# Reshaping an Antibody Interface on a Thioredoxin Family Protein

Target, a Thioredoxin family protein from Cyanobacteriota (possibly one domain of it): MENTTLIGRYAPDFELRGIDDSVHHLARYLEDLKLVGVVFMCNHCPYVGMYLERLKTIQATFQAQGFTLVGINSNDATQFPEDSFDQMKIFAAERQLNFPYLRDDTQDVARSFHAEKTPQVFLINHQSVICYGGGIDDDPQNGSTIPHRYLEDAILEILRGKAVSVTSGPAVGCSIKWRT

Starting antibody Fv, heavy-chain and light-chain variable domains: VH: DVQLQESGPSLVKPSQTLSLTCSVTGDSVSEDIWSWIRKFPGNRLEYMGYVNDSGHTYYNPSLKSRISITRDTSKNQYYLDLNSVTTEDTATYYCANIDIGYWGQGTLVTVSA VL: DIVLTQSPATLSVTPGNSVSLSCRASQSIYNYLHWYQQKSHESPRLLIKYSLFRESGIPSRFRGRGRGTRFRLSINSVETEDFGMYFCQQSYNLSYTFGGGTKLEIK

Here is the predicted structure of the unmutated complex.
């Protein structure tokens, strides 16, 4: 299923435990911020690993303008213990993650967003509407001087009060590891 | 269960193109990363490249002028083409989804006149 | 490319003894290091992923450790079924590479 079926709809709410041991609620983020980027991600996917510095740069660039990323790990940690909550804390510390990282143990949040890949991003405006769903850019190995910067362009357009011109860039990544 | 099966010629002449097929069951080649790896005589493994869920490819720089990896999602297959082979391309060729640890049984391809 | 250097090239051991195999990366790869076993005429078998995590069905005598640039695979009380080739593989980026392998053989 392509992410375009959710564009223009209200985002599913969620309440998830973060690596800071506190509970994070989407509605509370939207009370304070202009834009939230929900990133489905995991500890082991090479695409997440390769995109991570670009995600951290996006966070640092736009944070002062009322933006935050919120990472969500929805992988089945029974079959894939490298994605456990404790391993998420180690991952975040080692990679110096600069945005919240939450655990979706039941996978209900990933299902409600129709998330399929890691990394996969959904941009949610202050009215709780999904404005973008998809990948970060078309250049995972960062070898092009002129990539299509899907995520960054969408963030800029929304923060400038403009309509998003590309509402869905292809999400290139690993499949979410569902419970069987 | 996911299963991968290589098929293609076991003997190829120098300067020809080596073409192999990987048939996948139990999963879809339209999702995840699907790889080719080869093992040379002497037990050295070389990662050759992949095709991913968006149809994007990566090729090992040592091979990139000679290699092509493609897929056919309707047949649930993906393919290796290696151009201009020499006897140094003699190896056992594997298709694999490395990230989840599924490998084909391998097919020996000999390049000789 | 990230070079993985395995040592020793060959390791001879009497069954029942324990061994440790080494893999060194040319740059930090965090914990993105995996261990494979390959017996004659078989496909590679994933043993340990992300330095520490045994795959389902892998005996507990196989243990991995390390991060950054230095990694080890330990086999406690080697059994006759353990003889064969062992490879490390990195997934730090999509340019995957393998080590040159260690042959584990009966002494």
């Amino acid at each position: 299923m392509e992410n375009t079926t959710l564009i223009g709809r209200y985002a599913p709410d969620f309440e998830l435990r973060g690596i800071d041991d506190s509970v994070h609620h989407l509605a509370r983020y939207l009370e304070d911020l202009k834009l939230v980027g929900v990133v489905f991600m995991c500890n082991h996917c090479p695409y997440v690993g390769m995109y991570l510095e670009r995600l951290k740069t996006i966070q640092a660039t736009f944070q002062a303008q009322g933006f935050t990323l919120v990472g969500i790990n929805s992988n089945d940690a029974t079959q894939f213990p490298e994605d456990s909550f404790d391993q998420m804390k180690i991952f975040a510390a080692e990679r110096q993650l600069n945005f919240p990282y939450l655990r979706d143990d039941t996978q209900d949040v990933a299902r409600s967003f129709h998330a399929e890949k890691t990394p996969q991003v959904f941009l949610i405006n202050h009215q709780s509407v999904i404005c973008y769903g998809g990948g970060i850019d078309d250049d995972p190995q960062n070898g092009s001087t002129i990539p299509h910067r899907y995520l960054e362009d969408a963030i800029l357009e929304i923060l400038r009060g403009k309509a998003v011109s590309v509402t869905s860039g292809p999400a290139v990544g690993c499949s979410i590891k569902w419970r069987t | 269960d996911v299963q991968l099966q290589e098929s293609g010629p076991s003997l190829v002449k120098p300067s020809q193109t080596l073409s192999l097929t990987c048939s996948v069951t139990g999963d879809s080649v339209s999702e995840d990363i699907w790889s080719w790896i080869r093992k040379f005589p002497g037990n050295r493994l070389e990662y050759m490249g992949y095709v991913n869920d968006s149809g994007h490819t990566y090729y090992n720089p040592s091979l990139k002028s000679r290699i092509s990896i493609t897929r056919d999602t309707s047949k649930n297959q993906y393919y290796l083409d290696l151009n201009s082979v020499t006897t140094e391309d003699t190896a056992t060729y594997y298709c694999a989804n490395i990230d989840i640890g599924y490998w084909g049984q391998g097919t020996l391809v000999t390049v000789s006149a | 490319d990230i070079v993985l250097t395995q040592s020793p090239a060959t390791l001879s051991v009497t069954p029942g003894n324990s061994v440790s195999l080494s893999c060194r990366a040319s740059q930090s790869i965090y914990n993105y290091l995996h261990w494979y076993q390959q017996k004659s005429h078989e496909s590679p078998r994933l043993l340990i992923k992300y330095s520490l995590f045994r795959e389902s069905g892998i005996p507990s005598r196989f243990r991995g450790r390390g991060r950054g640039t230095r990694f080890r695979l330990s086999i406690n009380s080697v059994e006759t079924e353990d003889f064969g080739m062992y490879f490390c593989q990195q997934s730090y980026n999509l340019s995957y590479t393998f080590g040159g392998g260690t042959k584990l053989e009966i002494k």

Every structure and every binding outcome described here is computed; none is measured. Residues are numbered sequentially along each chain as shown, not by an antibody numbering scheme.

The site on the target combines helix residues, among them P46, Y47, M50, E94 and R95, with loop residues such as H44, E82, K117, Q141, V172 and K177. It offers greasy and aromatic surface at P46, Y47 and M50, negative charge at E82 and E94, and positive charge at R95, K117 and K177.

In the starting model, the heavy chain covers Y47, K117 and S175. Heavy-chain N52 hydrogen-bonds to Y47, and heavy-chain D53 forms a salt bridge with K117. The light chain covers the other side: Y32 hydrogen-bonds to R95 and to the backbone of N43, K49 pairs with E82, R67 pairs with E94, and L94 rests on P46, Y47 and M50.

Each mutant below is built on the best design so far, and replaces it only if it is expected to be a stronger binder.

## Heavy-chain I100Y with light-chain L52E

The first mutant changes I100 in CDR-H3 to tyrosine and L52 in CDR-L2 to glutamate. It comes out ahead in the prediction and becomes the best design so far. Heavy-chain I100 only grazes the target's K177, whereas Y100 lies against Q79, F80 and K177. Light-chain L52 has no steady contact, and E52 gains just a marginal one with Q87. The larger aromatic side chain probably helps by covering more surface, though the two substitutions are not separated.

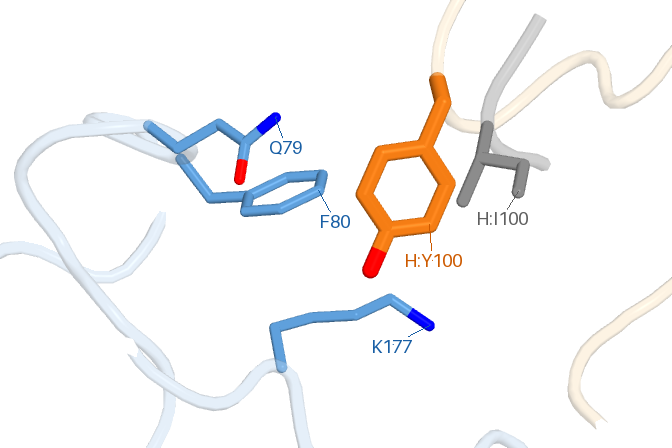
Heavy-chain I100Y, with the old side chain in gray, the new one in orange and target residues Q79, F80 and K177 in blue. These views use one predicted model apiece and draw its polar contacts as dashes; the description keeps to bonds found in a majority of the models.

## Heavy-chain N52D with light-chain N93E

Here N52 in CDR-H2 becomes aspartate and N93 in CDR-L3 becomes glutamate. This mutant is expected to be a stronger binder, so both substitutions are carried forward. Heavy-chain D52 keeps the hydrogen bond to the target's Y47 and now packs against it too. Nearby, heavy-chain I33 reaches P46 and heavy-chain Y50 packs on Y47. The light chain gives ground: E93 has no steady contact, Y50 loses its hydrogen bond to H44, and L94 lets go of P46 and Y47. With gains and losses mixed, the contacts don't fully explain the result.

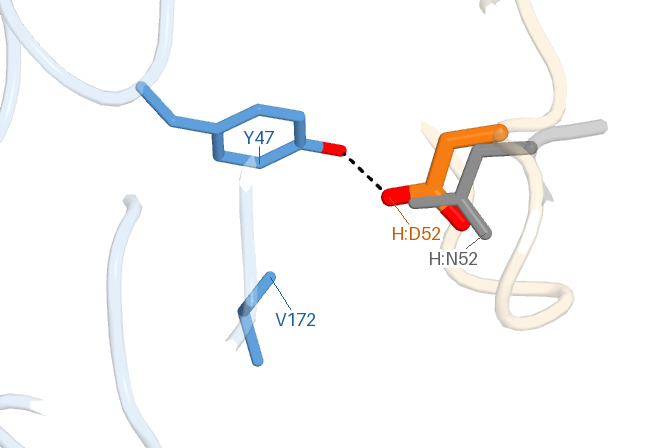
Heavy-chain N52D, drawn with target residues Y47 and V172.

## Heavy-chain Y50M with heavy-chain D52F

Both substitutions fall in CDR-H2, at two residues that hold the target's Y47. The mutant comes out behind in the prediction, and the best design so far is kept. Before the change, heavy-chain Y50 and D52 each hydrogen-bond to Y47 and pack on it. Afterwards M50 has no steady contact, while F52 still packs on Y47. Heavy-chain D32 also loses a salt bridge with K177, and I33 loses P46. A likely reason is that neither methionine nor phenylalanine has a side chain that can replace the lost hydrogen bonds.

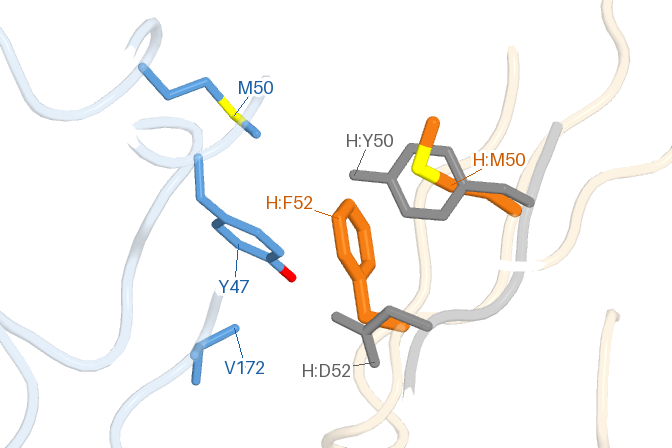
Heavy-chain Y50M and D52F, drawn with target residues Y47, M50 and V172.

## Heavy-chain H56R with light-chain E55M

This mutant places arginine at position 56 in CDR-H2 and methionine at position 55 in CDR-L2. The prediction shows no real change, so the best design so far stays. Heavy-chain H56 makes only marginal contact with the target's Y47, P140, Q141 and V172; R56 trades these for firmer packing on V172. Light-chain position 55 has no steady contact with either residue, which may be why it matters little.

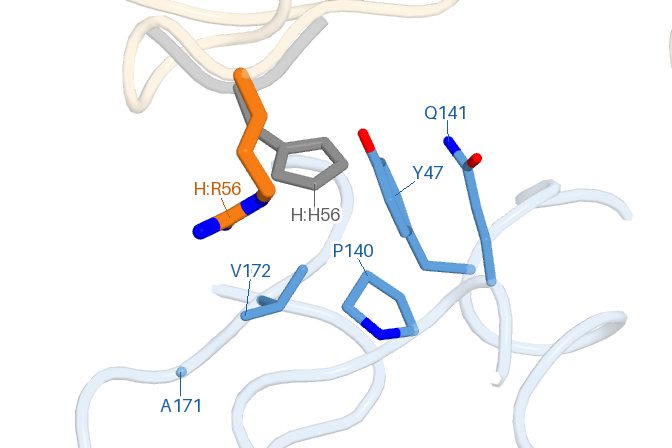
Heavy-chain H56R, drawn with target residues Y47, P140, Q141, A171 and V172.

## Heavy-chain S54D, H56R and Y58F

Three substitutions share CDR-H2: aspartate at 54, arginine at 56 and phenylalanine at 58. Predicted binding is essentially level with the best design so far, which is retained. Heavy-chain D54 turns a hydrogen bond with the target's K117 into a salt bridge, R56 again packs on V172, and F58 grazes Q141 much as Y58 does. The added charge may bring little because the neighboring heavy-chain D53 is already negative.

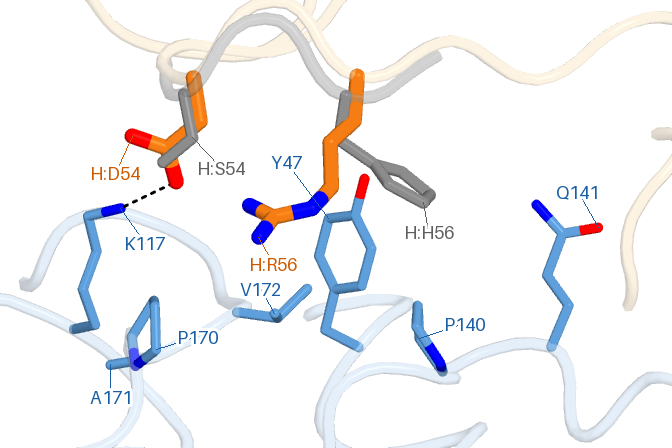
Heavy-chain S54D and H56R, drawn with target residues Y47, K117, P140, Q141, P170, A171 and V172.

## Heavy-chain D52L with light-chain Y30K

Leucine replaces D52 in CDR-H2, and lysine replaces Y30 in CDR-L1. The mutant is expected to be a much weaker binder and is set aside. Heavy-chain L52 still packs on the target's Y47 but, lacking a polar group, probably costs the design the hydrogen bond made by D52. Light-chain K30 keeps its contact with E94 and loses R95, while light-chain R67 no longer packs on E94. The shares of the two substitutions can't be told apart.

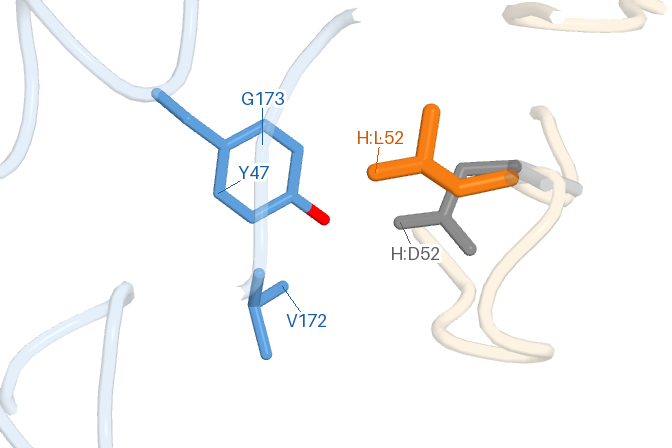
Heavy-chain D52L, drawn with target residues Y47, V172 and G173.

## Heavy-chain I33V with light-chain Y30F

The next pair trims I33 in CDR-H1 to valine and removes the hydroxyl from Y30 in CDR-L1. It falls behind in the prediction, leaving the best design so far in place. Heavy-chain I33 packs on the target's P46; V33 has no steady contact, plausibly because valine is shorter. Light-chain F30 still packs on E94 and R95, just as Y30 does. Heavy-chain D53 gains packing on K117.

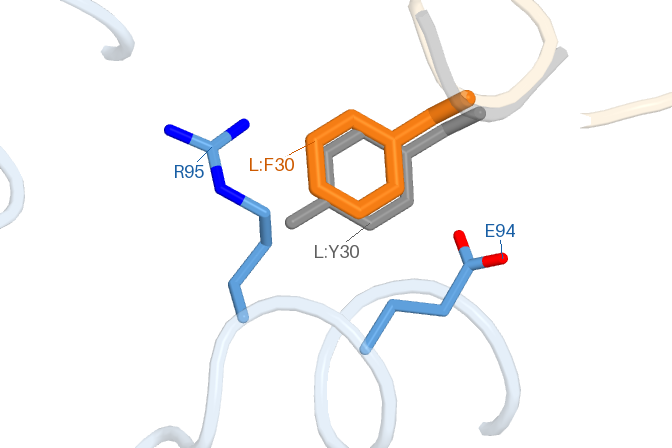
Light-chain Y30F, drawn with target residues E94 and R95.

## Heavy-chain H56N with light-chain Y30F

Light-chain Y30F returns, now beside asparagine at position 56 of CDR-H2. This mutant is predicted to bind about as well as the best design so far, which does not change. Light-chain F30 again packs on the target's E94 and R95, and heavy-chain N56 keeps only marginal contact with Y47 and V172. Since Y30F is tolerated here, I33V looks the likelier source of the previous mutant's deficit.

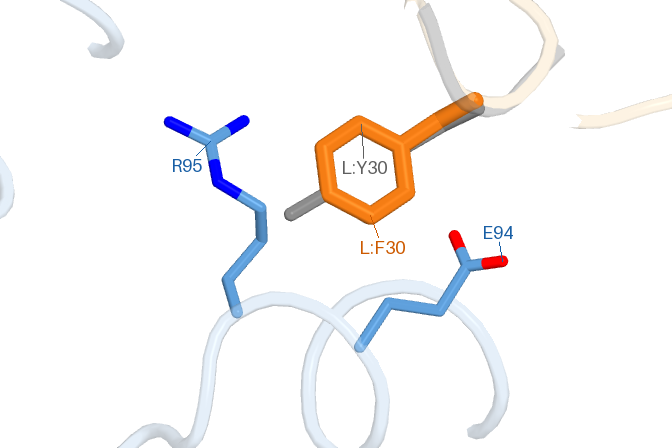
Light-chain Y30F beside heavy-chain H56N, drawn with target residues E94 and R95.

## Light-chain Y50L with light-chain Y96L

Two light-chain tyrosines, Y50 in CDR-L2 and Y96 in CDR-L3, become leucine. The mutant comes out far behind in the prediction, and neither substitution is kept. In the best design so far, Y50 packs on the target's H44 and E82, while Y96 only grazes P46. The model of the mutant doesn't settle on a reliable arrangement, so its contacts can't explain the drop.

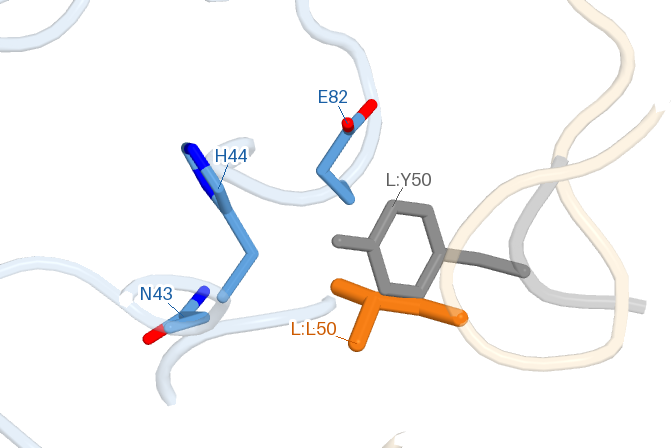
Light-chain Y50L, drawn with target residues N43, H44 and E82.

## Heavy-chain Y50F with light-chain Y32M

Phenylalanine takes position 50 in CDR-H2, and methionine takes position 32 in CDR-L1. The result is expected to be a weaker binder, so the best design so far holds. Heavy-chain F50 still packs on the target's Y47 without the hydrogen bond. Light-chain M32 packs on H44 but loses the hydrogen bonds to R95 and to the backbone of N43. New packing by heavy-chain Y58 on Q141, light-chain Y30 on F91 and light-chain Y92 on R95 doesn't make up the difference. The missing tyrosine hydroxyls are the probable cost.

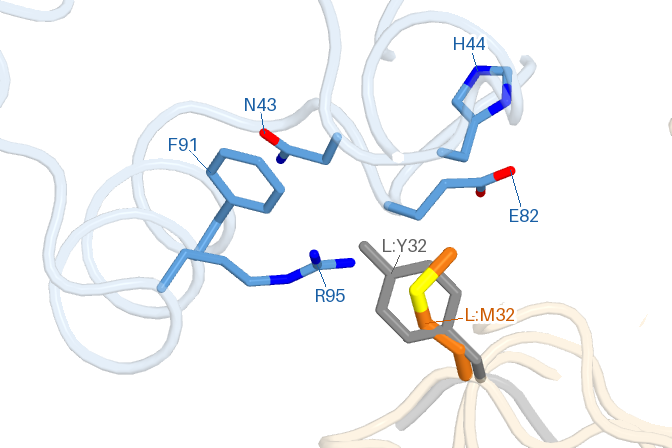
Light-chain Y32M, drawn with target residues N43, H44, E82, F91 and R95.

## Heavy-chain Y58F, I98L and D99E

This mutant combines phenylalanine at position 58 in CDR-H2 with leucine at 98 and glutamate at 99 in CDR-H3. It comes out ahead in the prediction, and all three substitutions join the best design so far. Heavy-chain F58 now packs on the target's Q141, which Y58 only grazes. E99 keeps the salt bridge with K177 and adds packing, perhaps because glutamate is longer than aspartate. Position 98 has no steady contact before or after, and heavy-chain D53 loses a hydrogen bond to S175. No single substitution can claim the gain.

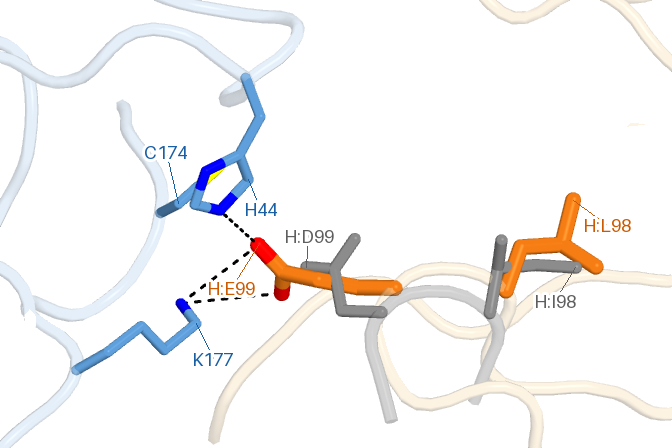
Heavy-chain I98L and D99E, drawn with target residues H44, C174 and K177.

## Heavy-chain Y50N with light-chain Y32F

Asparagine is placed at heavy-chain position 50 and phenylalanine at light-chain position 32. The mutant is expected to be a much weaker binder, and the best design so far remains. Heavy-chain N50 has no steady contact, so both the packing and the hydrogen bond to the target's Y47 disappear. Light-chain F32 merely grazes N43, H44 and R95, where Y32 hydrogen-bonds to R95 and the N43 backbone. Asparagine is polar but probably too small to replace tyrosine.

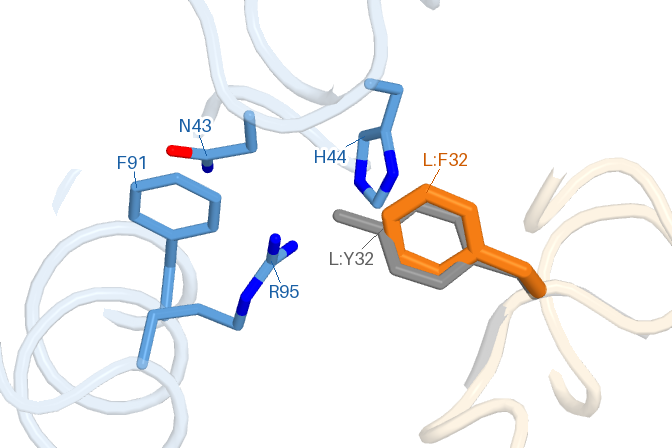
Light-chain Y32F, drawn with target residues N43, H44, F91 and R95.

## Heavy-chain H56R with light-chain Y92F

Heavy-chain H56R is tried on the updated design, together with phenylalanine at position 92 in CDR-L3. Predicted binding hardly moves, and the best design so far is unchanged. Heavy-chain R56 keeps the packing on the target's V172 and adds a hydrogen bond to the backbone of D138. Light-chain F92 grazes R95 as Y92 does, but light-chain Y32 loses its hydrogen bond to R95. That gain and loss may roughly cancel.

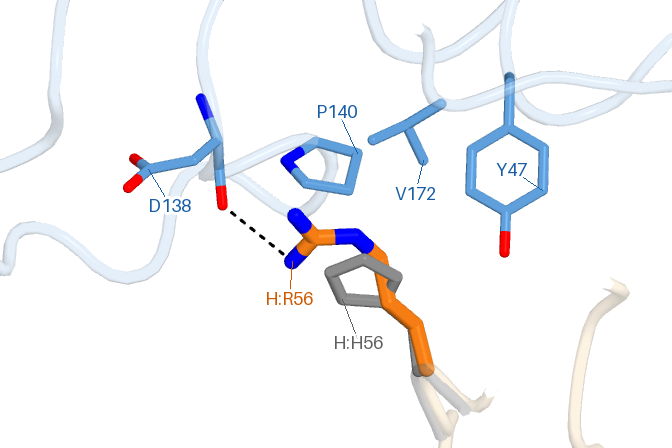
Heavy-chain H56R, drawn with target residues Y47, D138, P140 and V172.

## Light-chain Y32T with light-chain Y50L

Threonine replaces Y32 in CDR-L1, and leucine replaces Y50 in CDR-L2. Together they put the mutant far behind in the prediction, and both are dropped. Light-chain T32 only grazes the target's R95, its hydrogen bonds gone, and L50 packs on E82 but no longer on H44. Light-chain K49 also loses a hydrogen bond to the backbone of Q79, and R67 loses packing on E94. Smaller side chains probably leave this surface poorly covered.

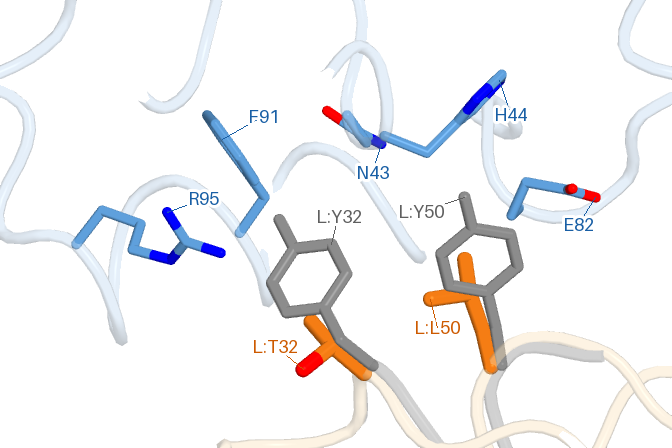
Light-chain Y32T and Y50L, drawn with target residues N43, H44, E82, F91 and R95.

## Heavy-chain E99W with light-chain F53W

Tryptophan enters twice, at position 99 in CDR-H3 and position 53 in CDR-L2. The mutant is expected to be a much weaker binder, so the best design so far stands. Heavy-chain W99 touches more of the target, packing on H44, C45, F80, C174 and K177, yet being uncharged it cannot keep the salt bridge with K177, a likely part of the cost. Elsewhere on the heavy chain, D52 loses packing on Y47, Y100 loses K177, and the T57 backbone loses a hydrogen bond to Q141, while D53 regains one to S175. Light-chain W53 keeps P81 and Q87 but loses E82.

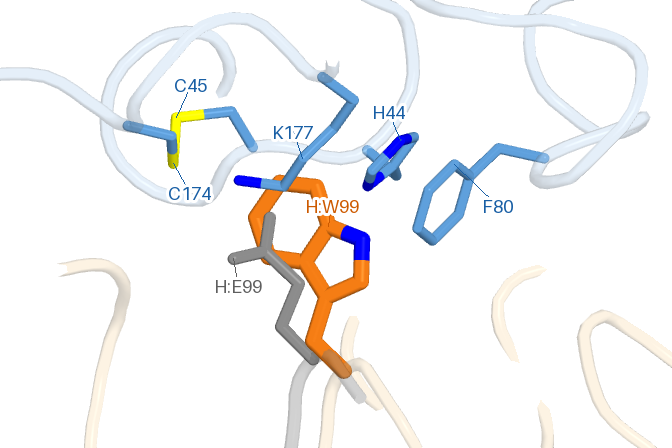
Heavy-chain E99W, drawn with target residues H44, C45, F80, C174 and K177.

## Heavy-chain Y50K with light-chain F53P

Lysine is placed at position 50 in CDR-H2 and proline at position 53 in CDR-L2. This mutant trails by a wide margin in the prediction and is not carried forward. It replaces heavy-chain Y50, which packs on and hydrogen-bonds to the target's Y47, and light-chain F53, which packs on P81, E82 and Q87. The modelled complex is too uncertain to show what takes their place, so the contacts offer no explanation.

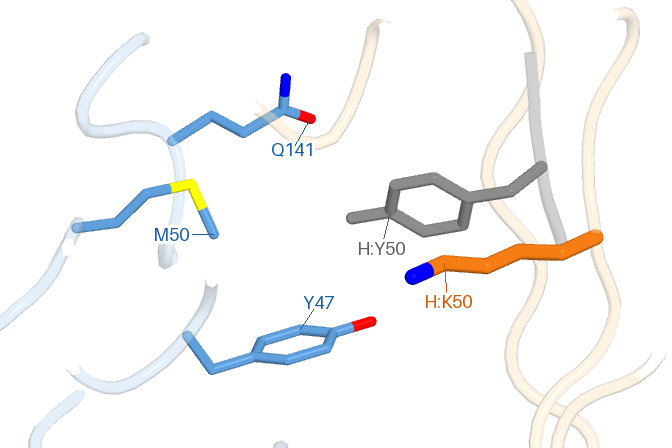
Heavy-chain Y50K, drawn with target residues Y47, M50 and Q141.

## The final design

The overall best is the mutant that brought in heavy-chain Y58F, I98L and D99E, on top of heavy-chain I100Y and N52D and light-chain L52E and N93E. It is predicted to bind far better than the starting design.

Final design, heavy-chain and light-chain variable domains: VH: DVQLQESGPSLVKPSQTLSLTCSVTGDSVSEDIWSWIRKFPGNRLEYMGYVDDSGHTFYNPSLKSRISITRDTSKNQYYLDLNSVTTEDTATYYCANLEYGYWGQGTLVTVSA VL: DIVLTQSPATLSVTPGNSVSLSCRASQSIYNYLHWYQQKSHESPRLLIKYSEFRESGIPSRFRGRGRGTRFRLSINSVETEDFGMYFCQQSYELSYTFGGGTKLEIK

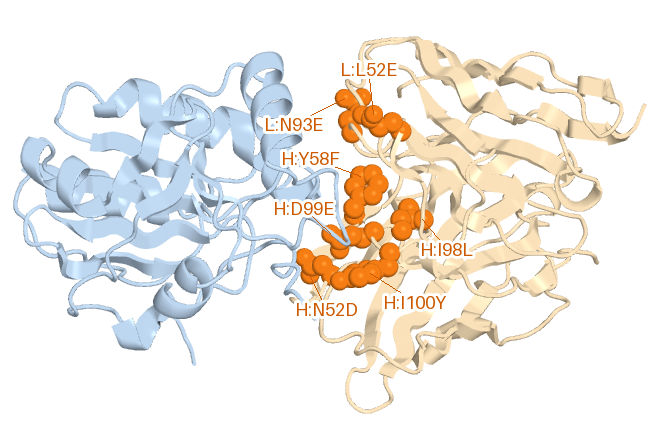
The whole final complex, with the target in pale blue, the binder in pale orange and the side chains that differ from the start as orange spheres.

## What this target wants from a binder

The predictions favor a heavy chain built around the target's Y47. Position 50 wants tyrosine, for both its ring and its hydroxyl: methionine, phenylalanine, asparagine and lysine all appear in mutants that fall behind, though always beside another substitution. Position 52 favors aspartate over phenylalanine or leucine, with the same caution. Isoleucine at 33 seems better than valine for reaching P46.

Around K177, the favored pattern is an acid at heavy-chain 99 and tyrosine at 100. A broad aromatic at 99 gains contacts but gives up the charge pairing. Heavy-chain D53, never varied, supplies a negative charge for K117.

On the light chain, tyrosine at 32 serves N43 and R95, and mutants with methionine, phenylalanine or threonine there all trail. Tyrosine at 50 covers H44 and E82, and leucine there accompanies large predicted losses twice. Phenylalanine at 53 looks preferable to tryptophan or proline, though neither was tested alone. Position 30 accepts tyrosine or phenylalanine; lysine appears only in a mutant that does much worse. The untested K49 and R67 match the negative charges of E82 and E94.

Some positions are forgiving. Heavy-chain 56 takes histidine, arginine or asparagine with little predicted effect, and heavy-chain 54 and light-chain 55 and 92 also tolerate the changes tried. What the predictions advise against is stripping hydroxyls or charges from residues already paired with the target, or shrinking side chains that cover it, even when the replacement makes new contacts of its own.